The target is the ethyl tert-butyl ether degradation protein EthD from Novosphingobium.

Target: MAKYVMVVQSKAKPGRDDEYNEWYDSTHAPEILSLPGMKSCRRFDYAMGMAGEPGLPYLALYEVEIDDIQPILAEMGRRAESGEISQSDALDGPASVLWFYKQRD

Starting design, a nanobody numbered sequentially from its first residue: DVQLVESGGGLVQPGGSLRLSCAASESILGIYALAWYRQGPGEQRELVAVIDLLLNKDYADSVKGRFTISRDNAKNMVYLLMSNLRPEDTAVYYCNRKDGRPWGQGTQVTVSS

The predicted pose of the binder on its target:
């Protein structure tokens, strides 16, 4: 089993932060945690930047243990289509970031 | 690298509809966010619509309620359904991963009054 972190940075549409975060915490994070290999999720608010572009307001870190991350992508798409993974109009889609990092040995 | 090729542009009357297609050379499951951009004559390229793997969507204010982005992961296709077209929608339309490069040739949409 390989270990990864899935890094999600996001922001809400103007004035809709409470709606977005409530949906994320109560509905979306549990749906994502049901994907194969997902072990945990921790949510963070942006505190400060020391260099580079300022970070987005919200960060989610998911711990992942899986041999191959490609099946996660396929399952994410399938569950979004079936409604098992929900969407929110409060999310600012163009701003969002999603990355996978593999844990070093 | 996944190559993305736009098609479906053409000449259409104001108020008309058109569906643009974007065909990928490989699976688009590896591309989290896909987008349509456009560039009018003498203008800078602008983001028109974006869709991610979880089917979250967003649109430029100028096209909300008239355009619909979709993705078909099984067919490796992205679509832009344009309705109630206006002369201001005249542009070359490009499909790409969000913030991706390089750009394809695009597909020309011309809305003639």
């Amino acid at each position: 089993m390989a270990k990864y972190v899935m890094v999600v940075q996001s922001k809400a549409k103007p004035g809709r932060d409470d709606e977005y975060n409530e949906w994320y915490d109560s509905t979306h994070a549990p749906e994502i945690l049901s994907l194969p290999g997902m072990k945990s999720c921790r949510r963070f608010d942006y505190a400060m930047g020391m260099a580079g572009e300022p970070g987005l307001p919200y960060l989610a870190l998911y711990e992942v243990e899986i041999d191959d991350i490609q099946p996660i992508l396929a399952e994410m798409g399938r569950r979004a289509e079936s409604g098992e993974i929900s969407q929110s109009d409060a999310l600012d889609g163009p701003a969002s970031v999603l990355w996978f990092y593999k844990q070093r040995d | 690298d996944v190559q993305l090729v736009e098609s479906g542009g053409g000449l259409v009357q104001p108020g008309g509809s058109l569906r643009l297609s974007c065909a990928a050379s490989e699976s688009i499951l590896g591309i989290y966010a896909l987008a349509w951009y456009r560039q009018g004559p003498g203008e800078q390229r602008e983001l028109v619509a974006v869709i991610d793997l979880l089917l979250n969507k967003d649109y430029a204010d100028s096209v909300k309620g008239r355009f619909t982005i979709s993705r078909d992961n099984a067919k490796n296709m992205v679509y832009l359904l344009m309705s109630n077209l206006r002369p201001e929608d005249t542009a070359v339309y490009y499909c790409n991963r969000k913030d991706g490069r390089p750009w394809g040739q695009g597909t020309q949409v011309t809305v003639s009054s």

Whether each change strengthened or weakened binding was computed from predicted structures, and no measurement has confirmed it.

The first variant was L54N/N56V, both in the binder's second loop (CDR2). L54 packed on the target's M76 and I85, and its backbone hydrogen-bonded to the target's Q87; N56 lay against the target's L91. What L54N/N56V does to binding, relative to the starting design, is predicted to reduce it by a wide margin. Neither new residue could be placed with confidence. A polar asparagine suits the greasy M76 and I85 poorly, which may have contributed, but the pair was not separated. The starting design remained the working design.

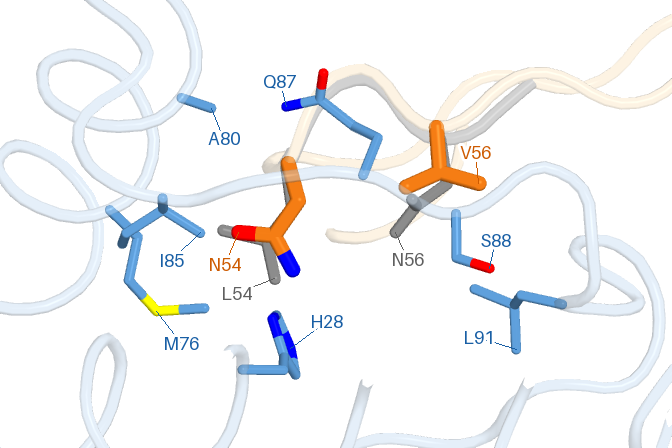
L54N/N56V, with old side chains gray, new ones orange and target residues, including M76, I85 and L91, blue. These views use one predicted model apiece and draw its polar contacts as dashes; the text follows the consensus of the predictions, so the two can differ.

The next variant, L53D/D58S, also altered CDR2. L53 packed on the target's L73 and G77, on a helix. D58 packed on the target's P94 but sat close to D92, which carries the same negative charge. Against the working design, L53D/D58S was predicted to lose on affinity, and heavily. The model gave no trustworthy placement for either residue. A charged aspartate in place of L53 probably fitted poorly beside L73, though the share owed to D58S is unknown. Neither change was kept.

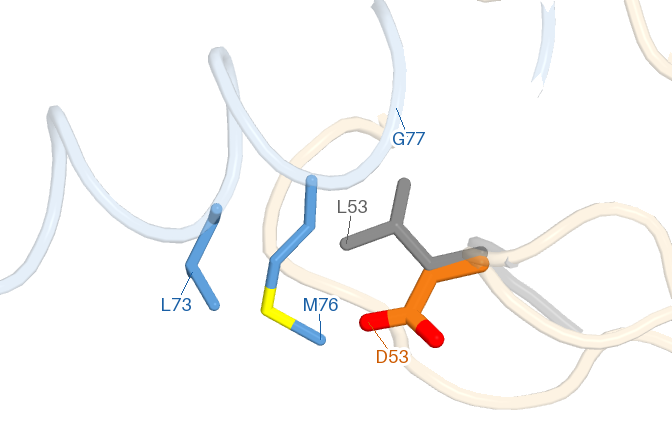
L53D beside the target's L73, M76 and G77.

L29I/L55I exchanged two leucines for their branched isomer, one in the first loop (CDR1) and one in CDR2. L29 packed on the target's A74, and L55 on its A80 and E81. The binder bearing L29I/L55I was predicted to engage the target less tightly than the working design did, by a clear but not extreme margin. I29 touched L73 as well as A74, and I55 kept both of its neighbors, so the contacts do not explain the loss. Both leucines stayed.

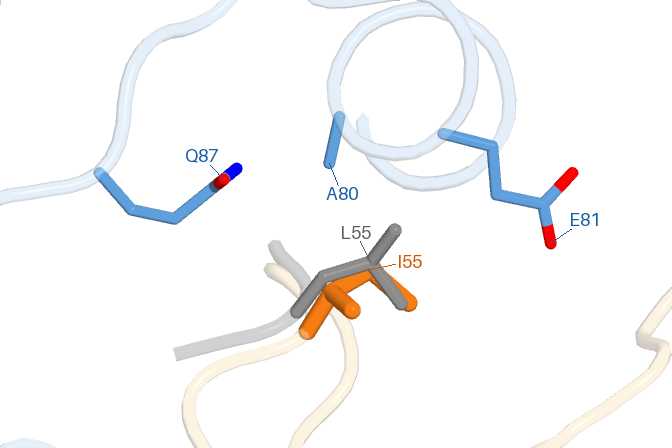
L55I beside the target's A80, E81 and Q87.

L54Y/D58S returned to two positions already described: L54, against the target's M76 and I85 with its backbone bonded to Q87, and D58, against P94 and near D92. Against the target, L54Y/D58S was predicted to make for a much worse binder. Neither residue had a dependable position in the model. Tyrosine is bulkier than leucine and carries a polar hydroxyl, so it may not have fitted the same space, but this pair alone could not show which change mattered. The working design was unchanged.

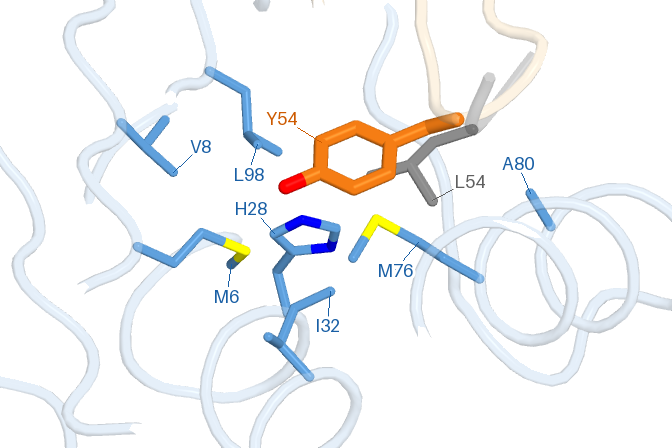
L54Y with the target's M76, A80 and L98 among the residues drawn.

L29F put an aromatic ring in CDR1 where leucine had packed on the target's A74. What L29F does to binding, relative to the working design, is predicted to reduce it severely. F29 could not be located reliably at the interface. With no other change present, the loss belongs to this substitution; the likely reason is that the larger ring was not accommodated where leucine had been. L29 was retained.

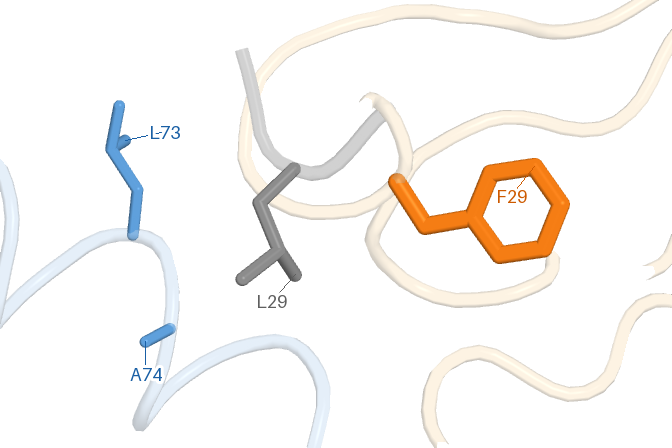
L29F beside the target's L73 and A74.

L53F/N56L enlarged one greasy CDR2 side chain and made a polar one greasy. L53 had packed on the target's L73 and G77, and N56 on its L91. Against the working design, L53F/N56L was predicted to lose on affinity by a wide margin. Neither replacement settled into a confident position. Extra bulk at 53 may have been hard to fit against the helix, but the result cannot be divided between the two changes. Neither went forward.

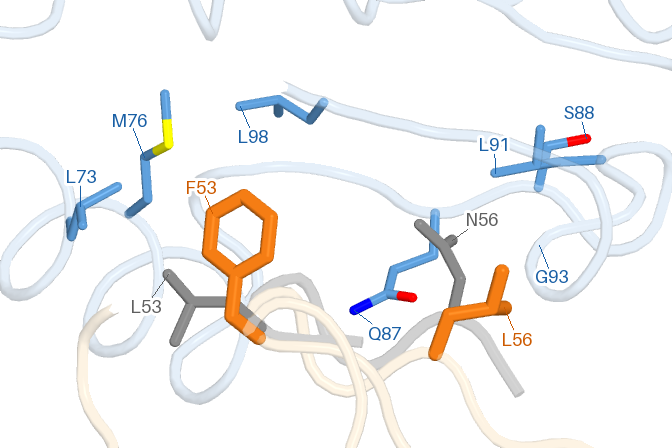
L53F/N56L with the target's L73, M76, S88 and L91 among the residues drawn.

L54W/L55Y placed two aromatic residues side by side in CDR2. L54 had held M76 and I85, with its backbone bonded to Q87, while L55 covered A80 and E81, all on the target. The binder bearing L54W/L55Y was predicted to engage the target about as tightly as the working design did. It did so in a different pose: W54 reached V8, L91, G93, S96, V97 and L98, and its side chain hydrogen-bonded to the backbone of G93, while Y55 lay on M76, G77, A80 and Q87. The new contacts apparently made up for the old ones. With no predicted gain, the pair was not adopted.

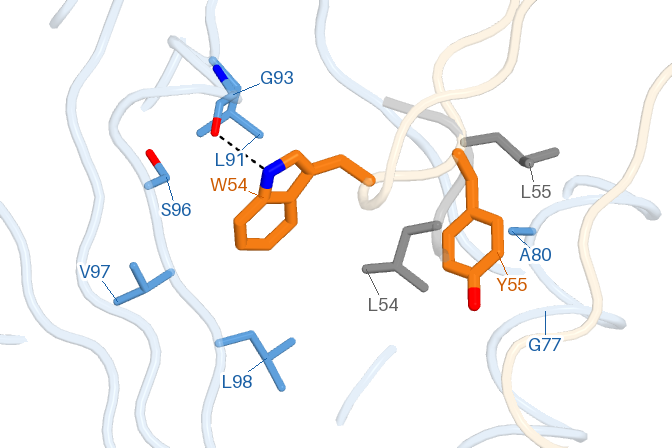
L54W/L55Y with the target's G77, A80, L91, G93 and L98 among the residues drawn.

A33R replaced a small CDR1 residue that had no steady contact with the target. Against the target, A33R was predicted to make for a better binder, by a clear margin. The side chain of R33 hydrogen-bonded to the backbone of the target's G93 and S96 and packed on P94. The likely reason is that a long, polar side chain could reach groups that alanine could not. A33R was carried forward, and every later variant was built on a design containing it.

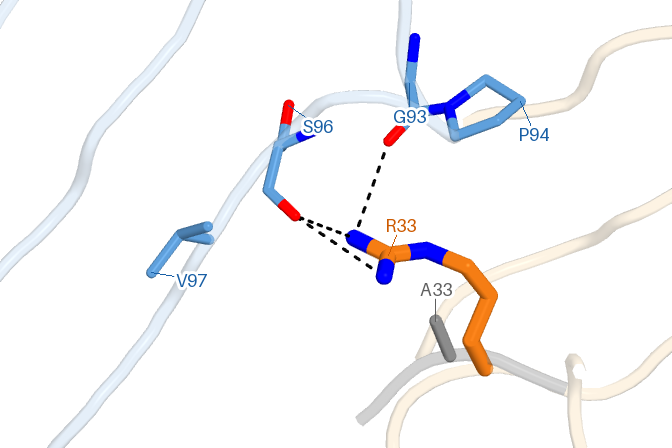
A33R beside the target's G93, P94, S96 and V97.

L29G/D58T cut L29 back to glycine and replaced D58 with an uncharged residue. L29 packed on the target's A74; D58 packed on P94, close to the like-charged D92. What L29G/D58T does to binding, relative to the working design, is predicted to reduce it, by a clear margin. G29 made only faint contact with L73 and A74, T58 still packed on P94, and the binder's L53 lost its contact with M76. Glycine has no side chain to cover A74, a plausible cause, though D58T was not tested apart from it. Both original residues stayed.

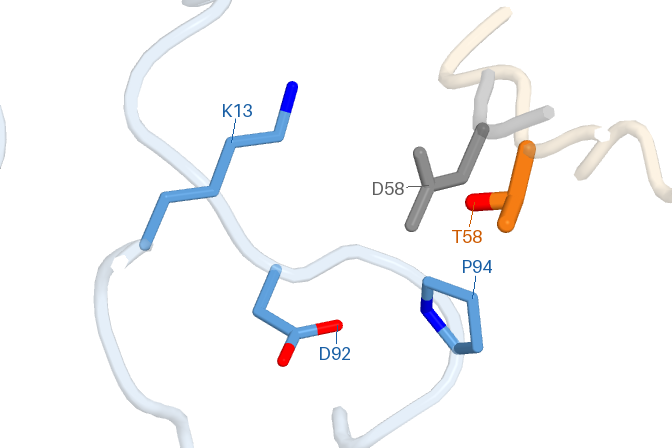
D58T beside the target's K13, D92 and P94.

L53V shortened a CDR2 side chain that, in the working design, packed on the target's L73, M76 and G77. Against the working design, L53V was predicted to lose on affinity by a wide margin. V53 only grazed L73, G77 and A80. Valine is one carbon shorter than leucine and probably could not fill the same space, and here no second change clouds the reading. L53 was kept.

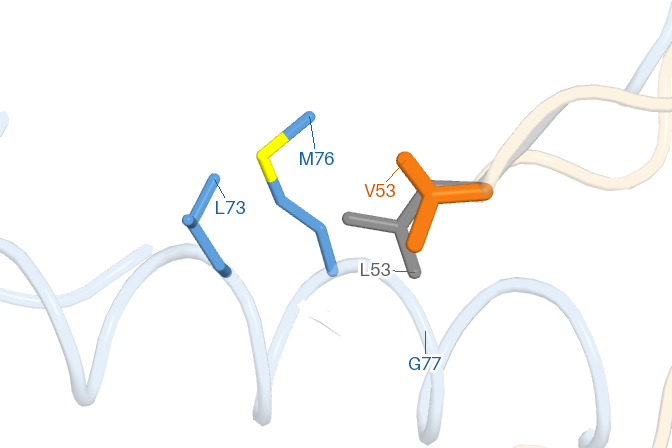
L53V beside the target's L73, M76 and G77.

Y32W/L54T joined a larger aromatic residue in CDR1 to a smaller, more polar one in CDR2. Y32 packed on the target's L98; L54 packed on M76 and I85, with its backbone bonded to Q87. The binder bearing Y32W/L54T was predicted to engage the target far less tightly than the working design did. W32 touched M76 as well as L98, while T54 kept M76 and the backbone bond but gave up I85. The lost greasy contact at 54 may have outweighed the gain at 32, although the changes were not separated. The working design stood.

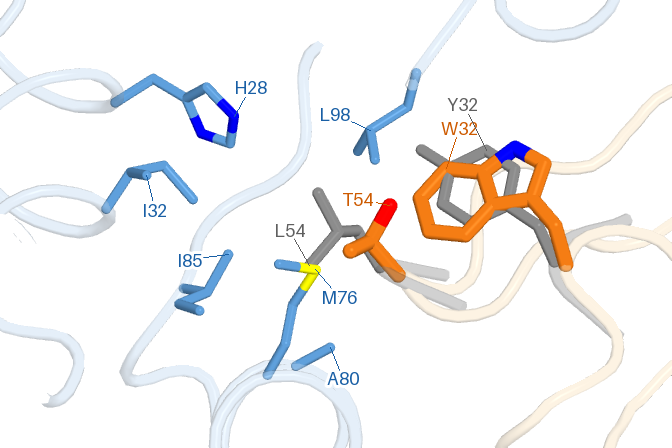
Y32W/L54T with the target's M76, I85 and L98 among the residues drawn.

L54Y was then tried by itself, on the design carrying R33. L54 still packed on the target's M76 and I85, with its backbone bonded to Q87. Against the target, L54Y was predicted to make for a much worse binder. Y54 again had no dependable placement. Here tyrosine was enough to cause the loss without D58S, probably because its larger, partly polar ring did not suit the space leucine filled. L54 remained.

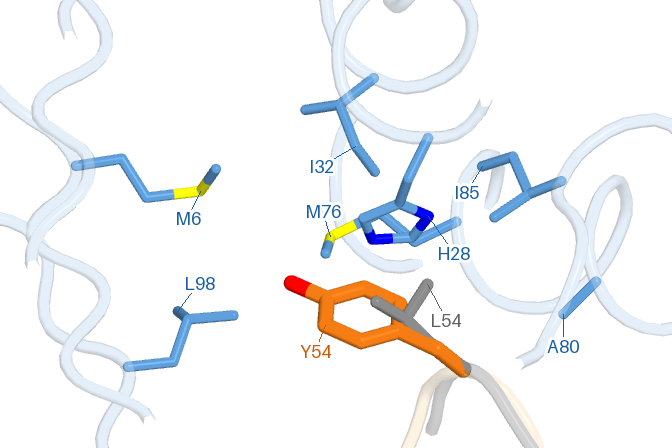
L54Y with the target's M76, A80 and I85 among the residues drawn.

L53R/L54V changed neighboring CDR2 leucines, one to a long charged residue and the other to a shorter greasy one. L53 packed on the target's L73, M76 and G77; L54 on its M76 and I85, with the backbone bond to Q87. What L53R/L54V does to binding, relative to the working design, is predicted to reduce it drastically. Neither residue was placed with any certainty. A positive charge beside L73 and M76 is a likely problem, but valine's part is unresolved. Both leucines were kept.

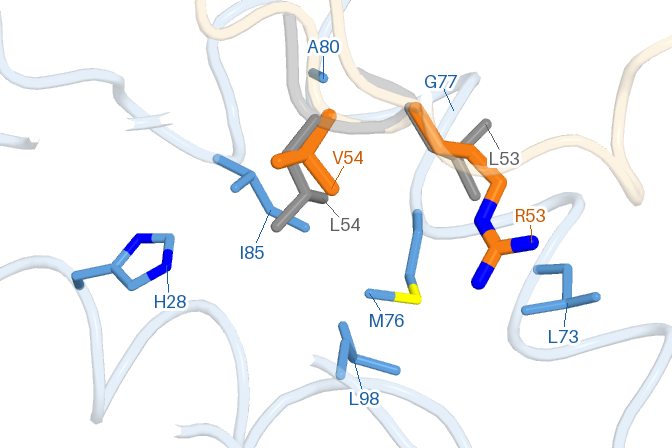
L53R/L54V with the target's L73, M76, G77 and I85 among the residues drawn.

L55G/G100K removed a CDR2 side chain that packed on the target's A80 and E81, and added a lysine in the third loop (CDR3), where G100 had no steady contact. Against the working design, L55G/G100K was predicted to lose on affinity by a wide margin. G55 scarcely met Q87, and K100 found no steady partner. Elsewhere, the binder's L29 gained G77, and its N73 packed on E81 and made a backbone hydrogen bond to it. Those gains evidently did not compensate, and losing the side chain at 55 is a plausible reason. Neither change was kept.

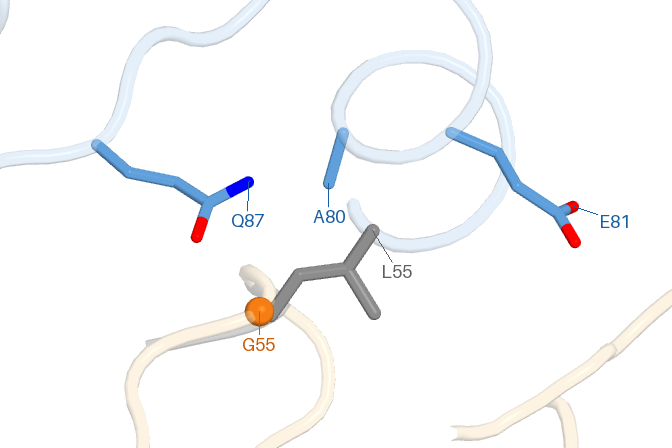
L55G beside the target's A80, E81 and Q87.

R33L/L55A replaced the arginine introduced earlier and trimmed L55. R33's side chain hydrogen-bonded to the backbone of the target's G93 and S96 and packed on P94; L55 packed on A80 and E81. The binder bearing R33L/L55A was predicted to engage the target far less tightly than the working design did. Neither new residue had a reliable position. Leucine's side chain cannot form hydrogen bonds like arginine's, which may account for part of the loss, with alanine's smaller size another candidate. R33 and L55 stayed.

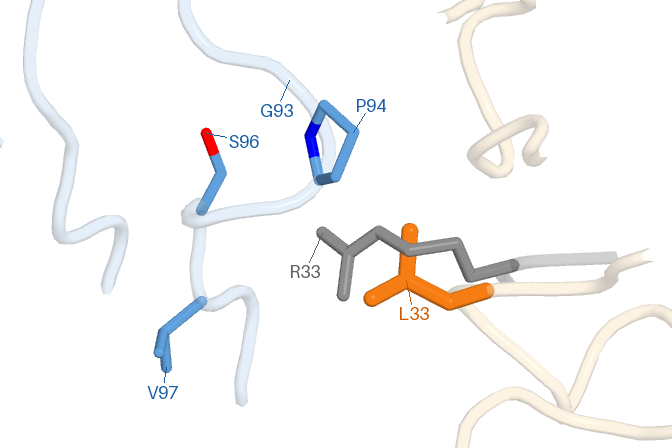
R33L beside the target's G93, P94, S96 and V97.

Y32F/N56Q removed a hydroxyl in CDR1 and lengthened an amide side chain in CDR2. Y32 packed on the target's L98, while N56 now made only light contact with Q87, S88 and L91. Against the target, Y32F/N56Q was predicted to make for a better binder, by a clear margin. F32 kept L98. Q56 packed on L91, and its side chain hydrogen-bonded to the backbone of S88. The binder's R33 also gained a hydrogen bond to S96, and its D58 a salt bridge with K13. Glutamine's extra reach probably helped, but the pair was not split. Both changes joined the working design.

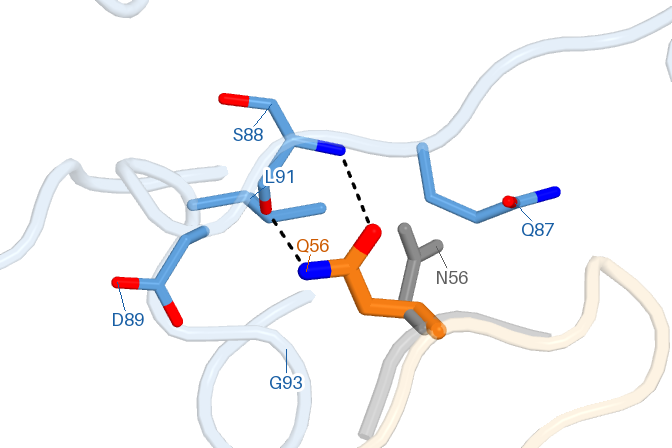
N56Q with the target's Q87, S88 and L91 among the residues drawn.

D58L replaced the CDR2 aspartate that now formed a salt bridge with the target's K13 and packed on P94. What D58L does to binding, relative to the working design, is predicted to reduce it by a wide margin. L58 still packed on P94 but could not pair with K13's charge. R33 lost its hydrogen bond to S96, and Q56 its bond to the S88 backbone, though Q56 gained contact with Q87. Losing the charge pair is the likeliest reason. D58 was retained.

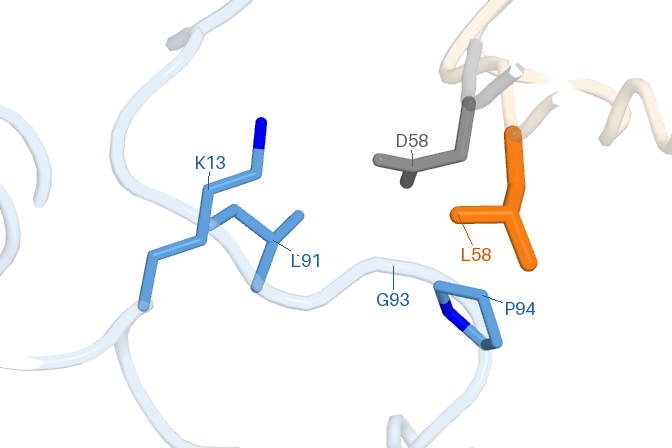
D58L beside the target's K13, L91, G93 and P94.

K98Y/R101G changed two CDR3 residues. K98 had hydrogen-bonded to P94's backbone in the starting design, but in the working design neither it nor R101 had a steady contact with the target. Against the working design, K98Y/R101G was predicted to win on affinity, by a clear margin. Y98 packed on P94, while G101 touched nothing steadily; R33 lost a hydrogen bond to S96 but kept those to the backbone of G93 and S96. An aromatic ring commonly packs well against proline, which may explain the gain, though R101G was not tested alone. Both changes were kept.

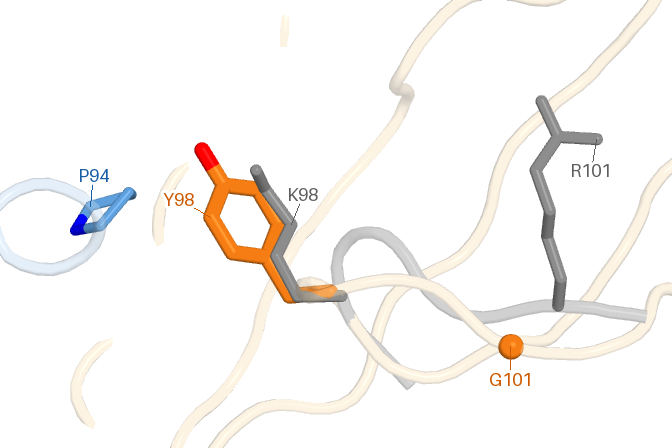
K98Y/R101G beside the target's P94.

The final working design carries Y32F, A33R, N56Q, K98Y and R101G, and is predicted to bind far better than the starting design, through an interface modelled with moderate confidence.

Final design: DVQLVESGGGLVQPGGSLRLSCAASESILGIFRLAWYRQGPGEQRELVAVIDLLLQKDYADSVKGRFTISRDNAKNMVYLLMSNLRPEDTAVYYCNRYDGGPWGQGTQVTVSS

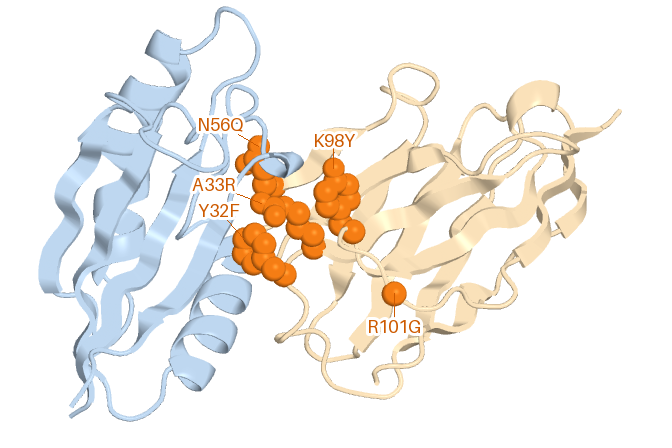
The whole final complex, with the target pale blue, the binder pale orange and the side chains that differ from the start shown as orange spheres.

For this target, the predictions favor a greasy CDR2 core set against the helix bearing L73, M76, G77 and A80. Position 53 wants leucine: valine alone was predicted to be much worse, and variants with aspartate, phenylalanine or arginine there also fell far behind. Position 54 favors leucine in this pose. Tyrosine alone failed, and asparagine, threonine and valine failed in company; tryptophan only matched the working design, paired with L55Y in another pose. Leucine is also the safest choice at 55, though every alternative there was tested alongside another change. At 29, leucine suits A74, and phenylalanine should be avoided.

Around that core, the predictions favor side chains matched to polar or charged partners. Arginine at 33 reaches the backbone of G93 and S96, and aspartate at 58 can pair with K13 despite the nearby D92, so a greasy leucine there is best avoided. Glutamine at 56 and phenylalanine at 32 look favorable together, as does tyrosine at 98 against P94 alongside glycine at 101, but the credit within each pair remains open.